Side-chain replacements in a nanobody against a DUF3240 protein

The target is a DUF3240 domain-containing protein from Hyphomicrobiales.

Target sequence: MQIVEVFLPLDTGSGIPIEPEIIEGIVGGLADRFGGATAFTRAPADGLWKQGATMQKDRILIIEVMVSELDQGWWKKYRTKLEREFEQDEVLIRVTSCRTI

Starting nanobody (VHH), numbered sequentially along the chain: QVQLQESGGGLVQAGGSLRLSCTTSGFLLDFDAMSWFRQAPGEEREFVGAIDLTEYSTDYADSVKGRFTISRDNAKNTFYLQMNSLKTEDTAVYYCAASQNDDVTLGDEGDYDYWGQGTQVTVSS

All structures and changes in binding described here are computed predictions, not measurements.

1. Replacing D with M at position 30, in CDR1, gives a predicted gain. The starting nanobody cannot be placed reliably on the target, whereas this candidate settles with its M30 against target G29, R33, W74 and Y78. These helical residues offer aromatic rings and the aliphatic stem of an arginine, which probably suit a flexible, nonpolar methionine better than a short, charged aspartate. The candidate becomes the working design.

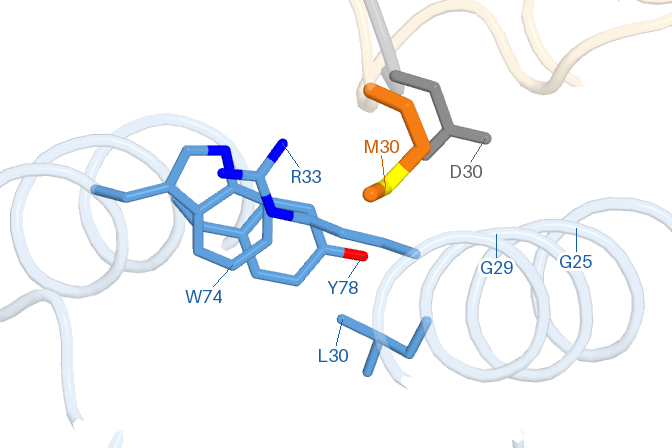
D to M at position 30 near target G29, R33, W74 and Y78, with the old side chain gray, the new one orange and target residues blue. In every panel, a dashed line is a polar contact in that particular model; the text goes by what most predictions agree on, which may be fewer bonds.

2. L to H at position 29 in CDR1, together with L to K at position 53 in CDR2, ranks far lower. In the working design, L29 rests against target E85 and makes a backbone hydrogen bond to target K81, which binder L53 only grazes. The candidate has no dependable placement. Histidine may fit less well than leucine, and the new lysine may be repelled by K81, but the effects cannot be separated. Both leucines stay.

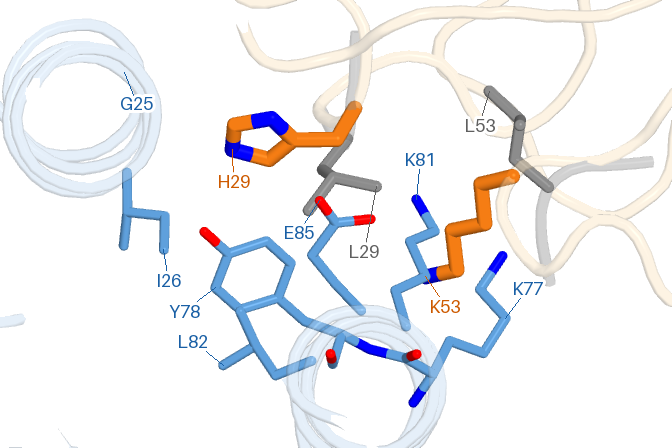
L to H at position 29 and L to K at position 53, laid onto the earlier design's pose near target K77, Y78, K81 and E85.

3. M to I at position 30 brings a predicted loss. Methionine lies against target G29, R33, W74 and Y78, and with isoleucine the arrangement of the complex becomes uncertain. Both side chains are hydrophobic, so shape is the likely difference: isoleucine is shorter and branches next to the backbone. The binder keeps M30.

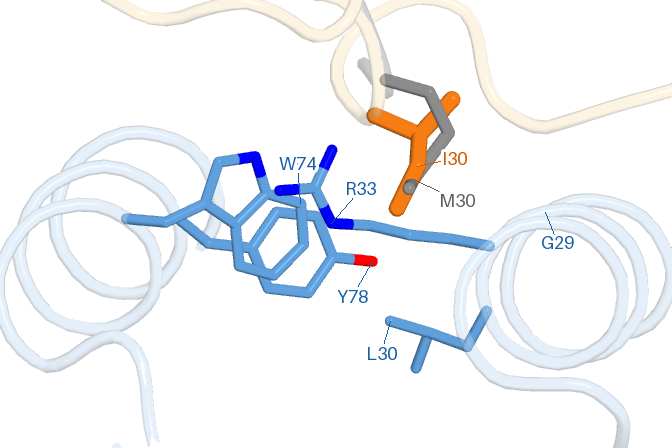
M to I at position 30, with target G29, L30, R33, W74 and Y78.

4. With Y to S at position 56, in CDR2, the candidate ranks higher. The tyrosine leans on target R84, while the serine scarcely reaches it. Its neighbours take over: binder E55 forms a salt bridge with R84, and binder T54 gains a backbone hydrogen bond to R84 and a contact with target T80. A salt bridge from binder R72 to target E85 is lost. Removing the bulky ring seems to let the loop engage the arginine through polar groups. S56 is carried forward.

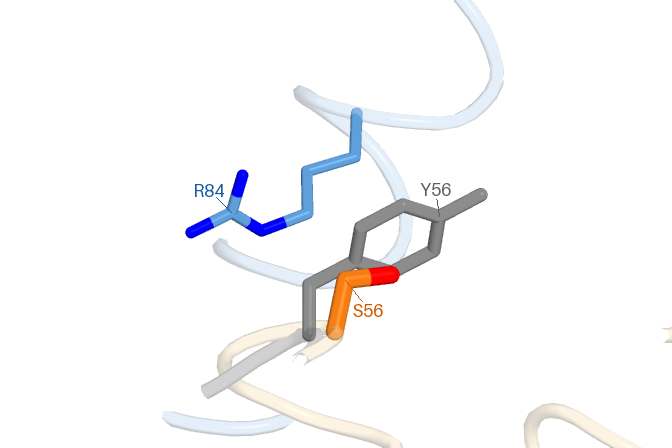
Y to S at position 56, beside target R84.

5. F to D at position 27 in CDR1 and E to K at position 55 in CDR2 produce a large predicted loss. Binder F27 covers target I22, G25 and I26, and binder E55 pairs with target R84. The candidate puts a charge opposite that nonpolar patch and a like charge opposite the arginine, and it no longer docks convincingly. Either replacement could be responsible, and neither is kept.

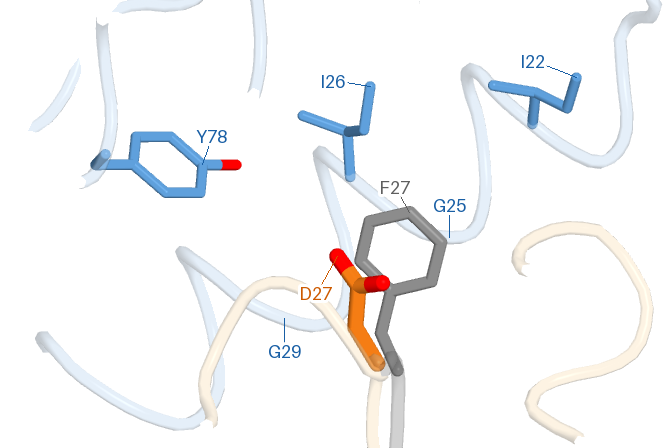
F to D at position 27, with target I22, G25, I26, G29 and Y78.

6. The candidate carrying D to N at position 32, in CDR1, ranks far lower. The aspartate's salt bridge to target K81 becomes a hydrogen bond, and the asparagine also lies against target K77. Elsewhere, binder Q100 gains a hydrogen bond to target R33, and binder D73 is no longer near the like charge of target E19. Those changes look helpful, which leaves the missing charge pair as a plausible cause in this setting. The working design is unchanged.

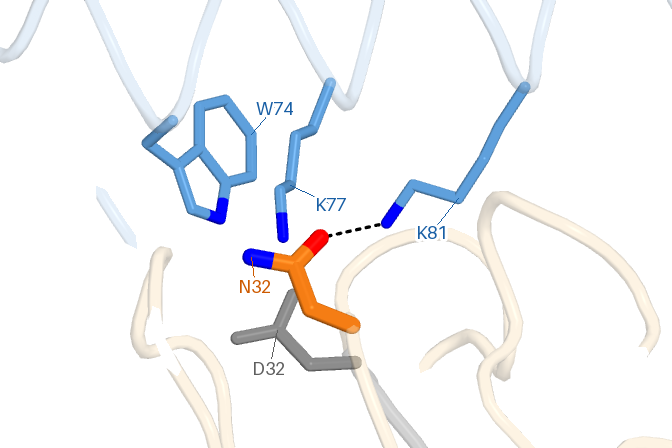
D to N at position 32, with target W74, K77 and K81.

7. A large predicted loss follows F to I at position 27 combined with M to F at position 30. Binder F27 and M30 normally occupy neighbouring patches, around target I22 and I26 and around target W74 and Y78, but this candidate finds no well-defined position. Both replacements remain hydrophobic, suggesting that size and shape matter at one site or both. The pair is dropped.

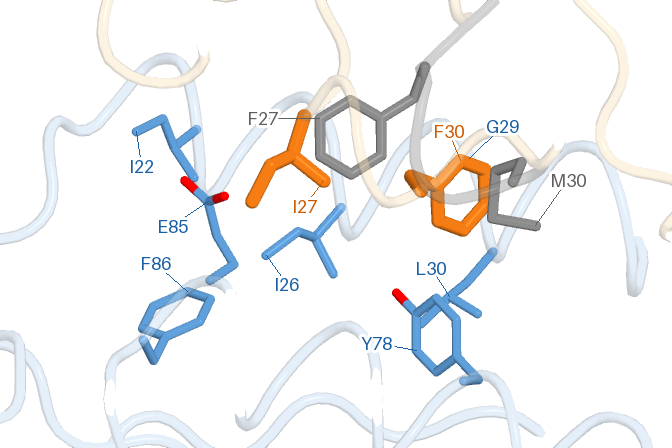
F to I at position 27 and M to F at position 30, among target residues including I22, I26, L30 and Y78.

8. T to P at position 54, in CDR2, ranks far below the working design. The threonine contacts target K77 and T80, and its backbone hydrogen-bonds to target R84. With proline, the modelled complex is unreliable. Proline restricts the backbone and lacks an amide hydrogen, so it may disturb the loop shape that these contacts need. T54 stays in the binder.

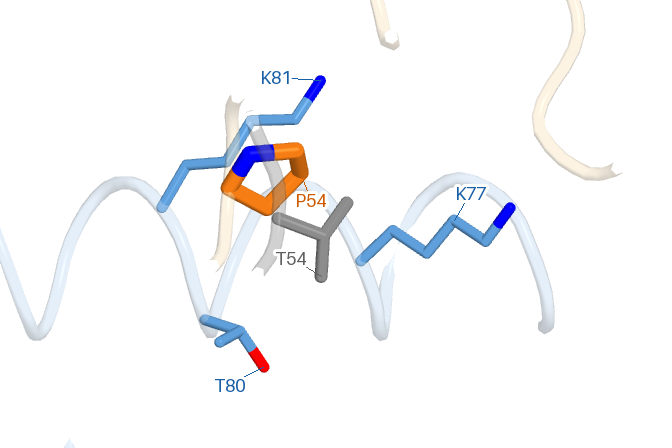
T to P at position 54, laid onto the earlier design's pose beside target K77, T80 and K81.

9. M to I at position 30, now in the design carrying S56, gives a large predicted loss. Again, methionine's fit against target G29, R33, W74 and Y78 gives way to an uncertain placement. The repeat supports the idea that this site favors a long, unbranched side chain, and methionine is retained.

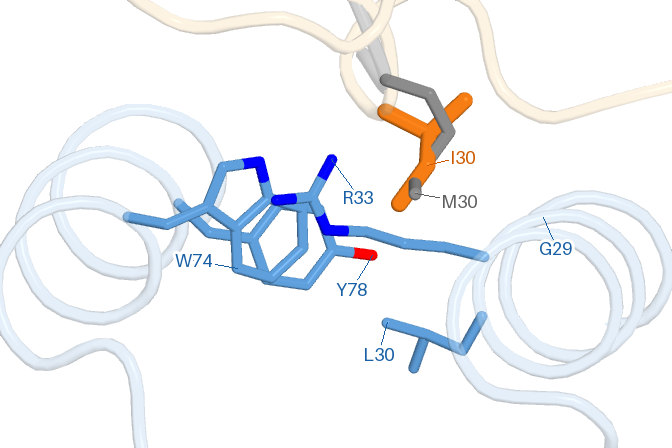
M to I at position 30, shown against target G29, L30, R33, W74 and Y78.

10. G to Q at position 26 in CDR1 and L to I at position 53 in CDR2 produce a large predicted gain. The glycine has no steady contact, while the glutamine brushes target G29 and D32. The isoleucine sits against target K81, which the leucine only skims. Binder D73 also ceases to lie close to target E19. Closer packing on the lysine, a little extra contact in CDR1 and less repulsion could all contribute, so neither replacement can take the credit alone. Both enter the working design.

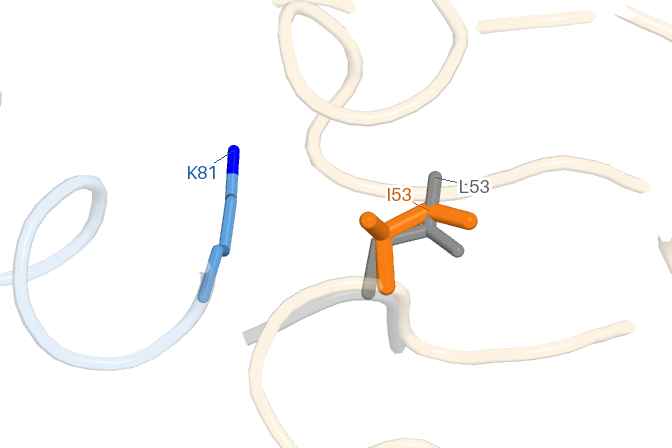
L to I at position 53, beside target K81.

11. With I to E at position 53, the candidate ranks far lower. The isoleucine's contact with target K81 disappears, and the glutamate makes a backbone hydrogen bond to target R84 without pairing with the lysine. Binder S56 and N74 gain contacts with target R84 and E85, respectively, but binder T54 leaves target T80 and binder E55 loses its salt bridge to R84. Nonpolar contact with the lysine appears more useful here than an opposite charge. Isoleucine stays.

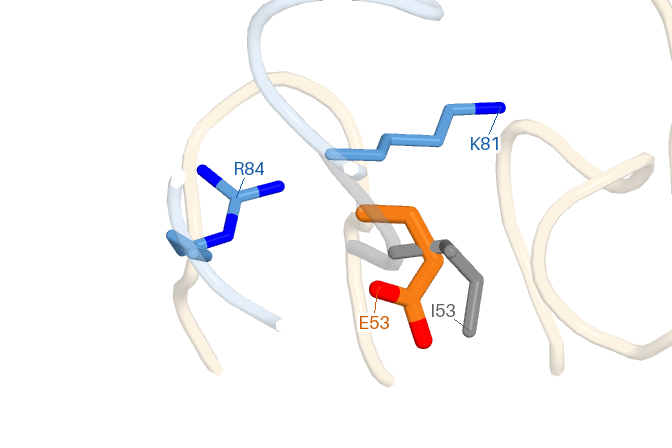
I to E at position 53, with target K81 and R84.

12. D to N at position 32, applied to the current working design, leaves the ranking about level. Binder D32 now forms salt bridges with target K77 and K81, and the asparagine keeps only a hydrogen bond to K81. The contacts do not explain why this is tolerated here yet costly in candidate 6. The value of the charge seems to depend on the rest of the design. Aspartate is retained.

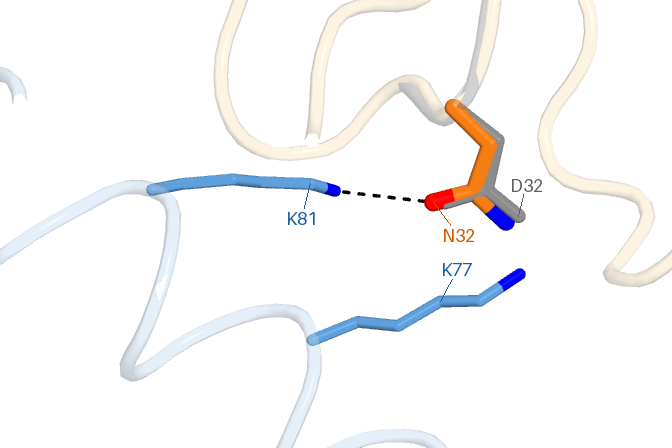
D to N at position 32, beside target K77 and K81.

13. Q to Y at position 26 results in a predicted loss. The glutamine lightly touches target G29 and D32, and the tyrosine makes similarly marginal contact with target D32 and R33. The ring apparently finds no snug site, though such faint contacts say little about the cause. The binder keeps Q26.

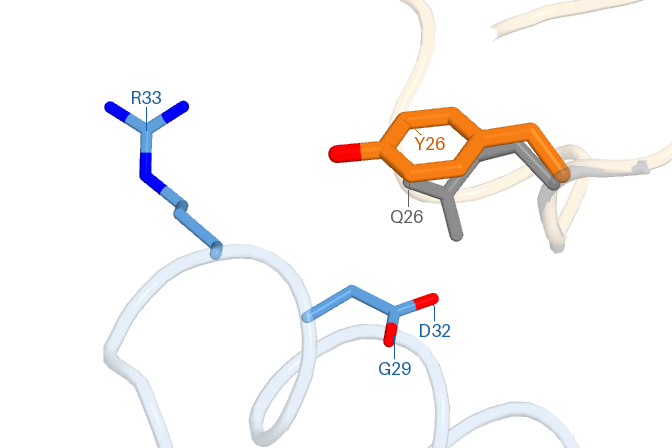
Q to Y at position 26, with target G29, D32 and R33.

14. L to R at position 29 ranks far lower. The leucine lies against target K81 and E85, with its backbone hydrogen-bonded to K81. With arginine, the nanobody docks differently: the new side chain contacts target R84 and E85 and forms a salt bridge with E85, but its charge sits close to that of R84. The new ion pair probably cannot make up for that repulsion and the lost K81 contacts. The replacement is discarded.

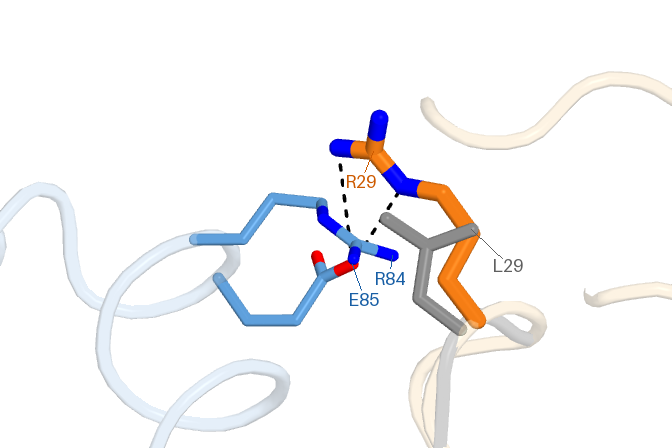
L to R at position 29, with the old binder laid onto the new pose near target R84 and E85.

15. Combining F to Y at position 27 with L to E at position 29 brings a large predicted loss. The candidate has no trustworthy placement. Judging from the old contacts, tyrosine would bring a hydroxyl to the nonpolar patch at target I22, G25 and I26, and glutamate would face the like charge of target E85. Their separate costs are unknown, and neither is adopted.

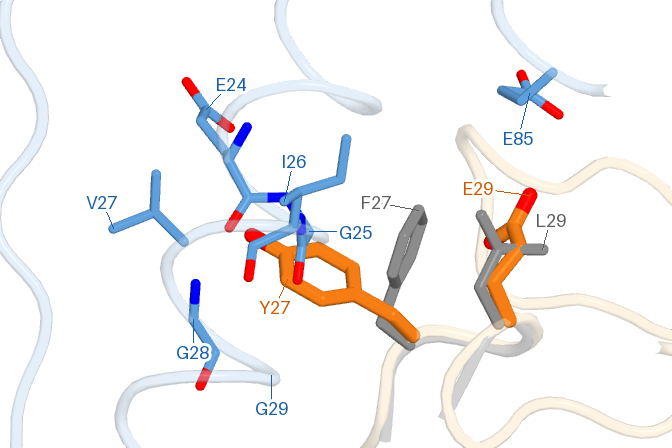
F to Y at position 27 and L to E at position 29, laid onto the earlier design's pose near target G25, I26, G29 and E85.

16. The candidate with F to L at position 27 ranks far lower. Leucine still meets target G25 and I26 but, unlike phenylalanine, misses I22. Binder A75 also loses target I22, and binder M30 trades target R33 for target L30. A new hydrogen bond from binder Q26 to target D32 and a contact from binder L29 to target Y78 do not compensate. This single replacement suggests that the patch needs the broad phenyl ring, which is kept.

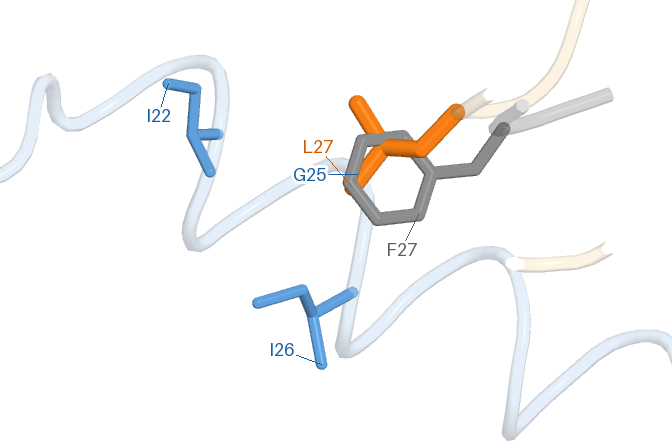
F to L at position 27, with target I22, G25 and I26.

17. L to M at position 29 gives a predicted loss. Methionine preserves the leucine's contacts with target K81 and E85, including the backbone hydrogen bond to K81, and also reaches target Y78 and L82. The contacts do not account for the loss, although ordering a more flexible side chain may carry a cost. Leucine stays.

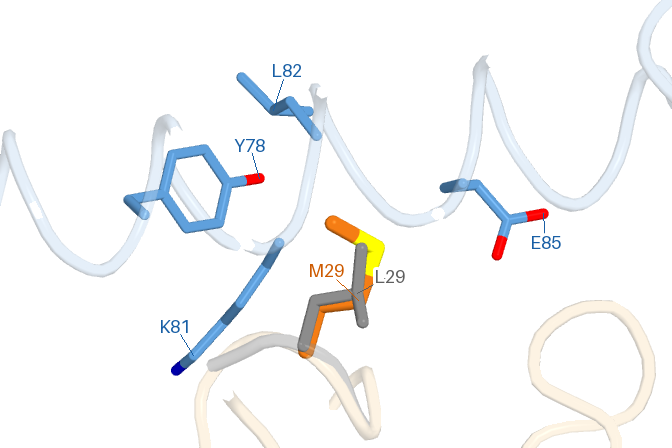
L to M at position 29, with target Y78, K81, L82 and E85.

The best design overall is candidate 10, which ranks far higher than the start and has a confidently predicted interface. It carries G to Q at position 26, D to M at position 30, L to I at position 53 and Y to S at position 56.

Final sequence: QVQLQESGGGLVQAGGSLRLSCTTSQFLLMFDAMSWFRQAPGEEREFVGAIDITESSTDYADSVKGRFTISRDNAKNTFYLQMNSLKTEDTAVYYCAASQNDDVTLGDEGDYDYWGQGTQVTVSS

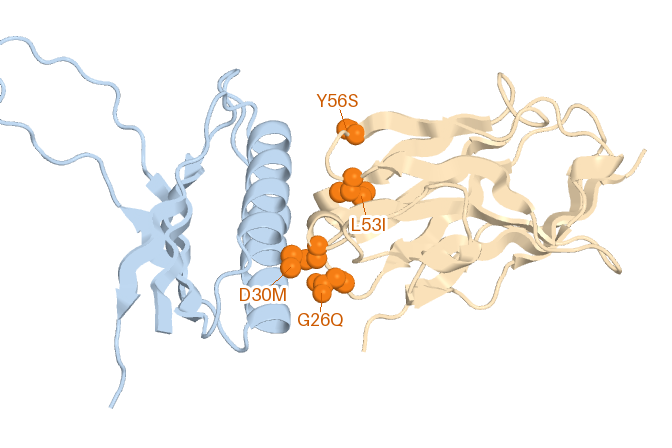
The whole final complex, with the target pale blue, the binder pale orange and the side chains that differ from the start as orange spheres.

The predictions favor a binder whose CDR1 lays well-fitted nonpolar side chains across the target's helices. That means phenylalanine at position 27 over target I22, G25 and I26, leucine at 29 against target K81 and E85, and methionine at 30 among target G29, R33, W74 and Y78. Hydrophobicity alone is insufficient, since leucine at 27, methionine at 29 and isoleucine at 30 each rank lower.

Beside these patches, the favored binder engages the target's positive residues. Target K81 hydrogen-bonds to the backbone of binder L29 and F31. Binder D32 pairs with target K77 and K81, although asparagine does about as well in the final design. In CDR2, I53 rests on target K81, T54 contacts target K77, T80 and K81, and the T54 backbone and E55 carboxylate hold target R84, apparently helped by a small serine at 56. Glutamine is preferred to tyrosine at binder position 26, though its gain over glycine is seen only together with I53. From the framework, N74 hydrogen-bonds to target E85 and A75 touches target I22.

The predictions disfavor arginine at binder position 29 and glutamate at 53, even with opposite charges nearby on the target, as well as proline at 54 and a bulky tyrosine at 56.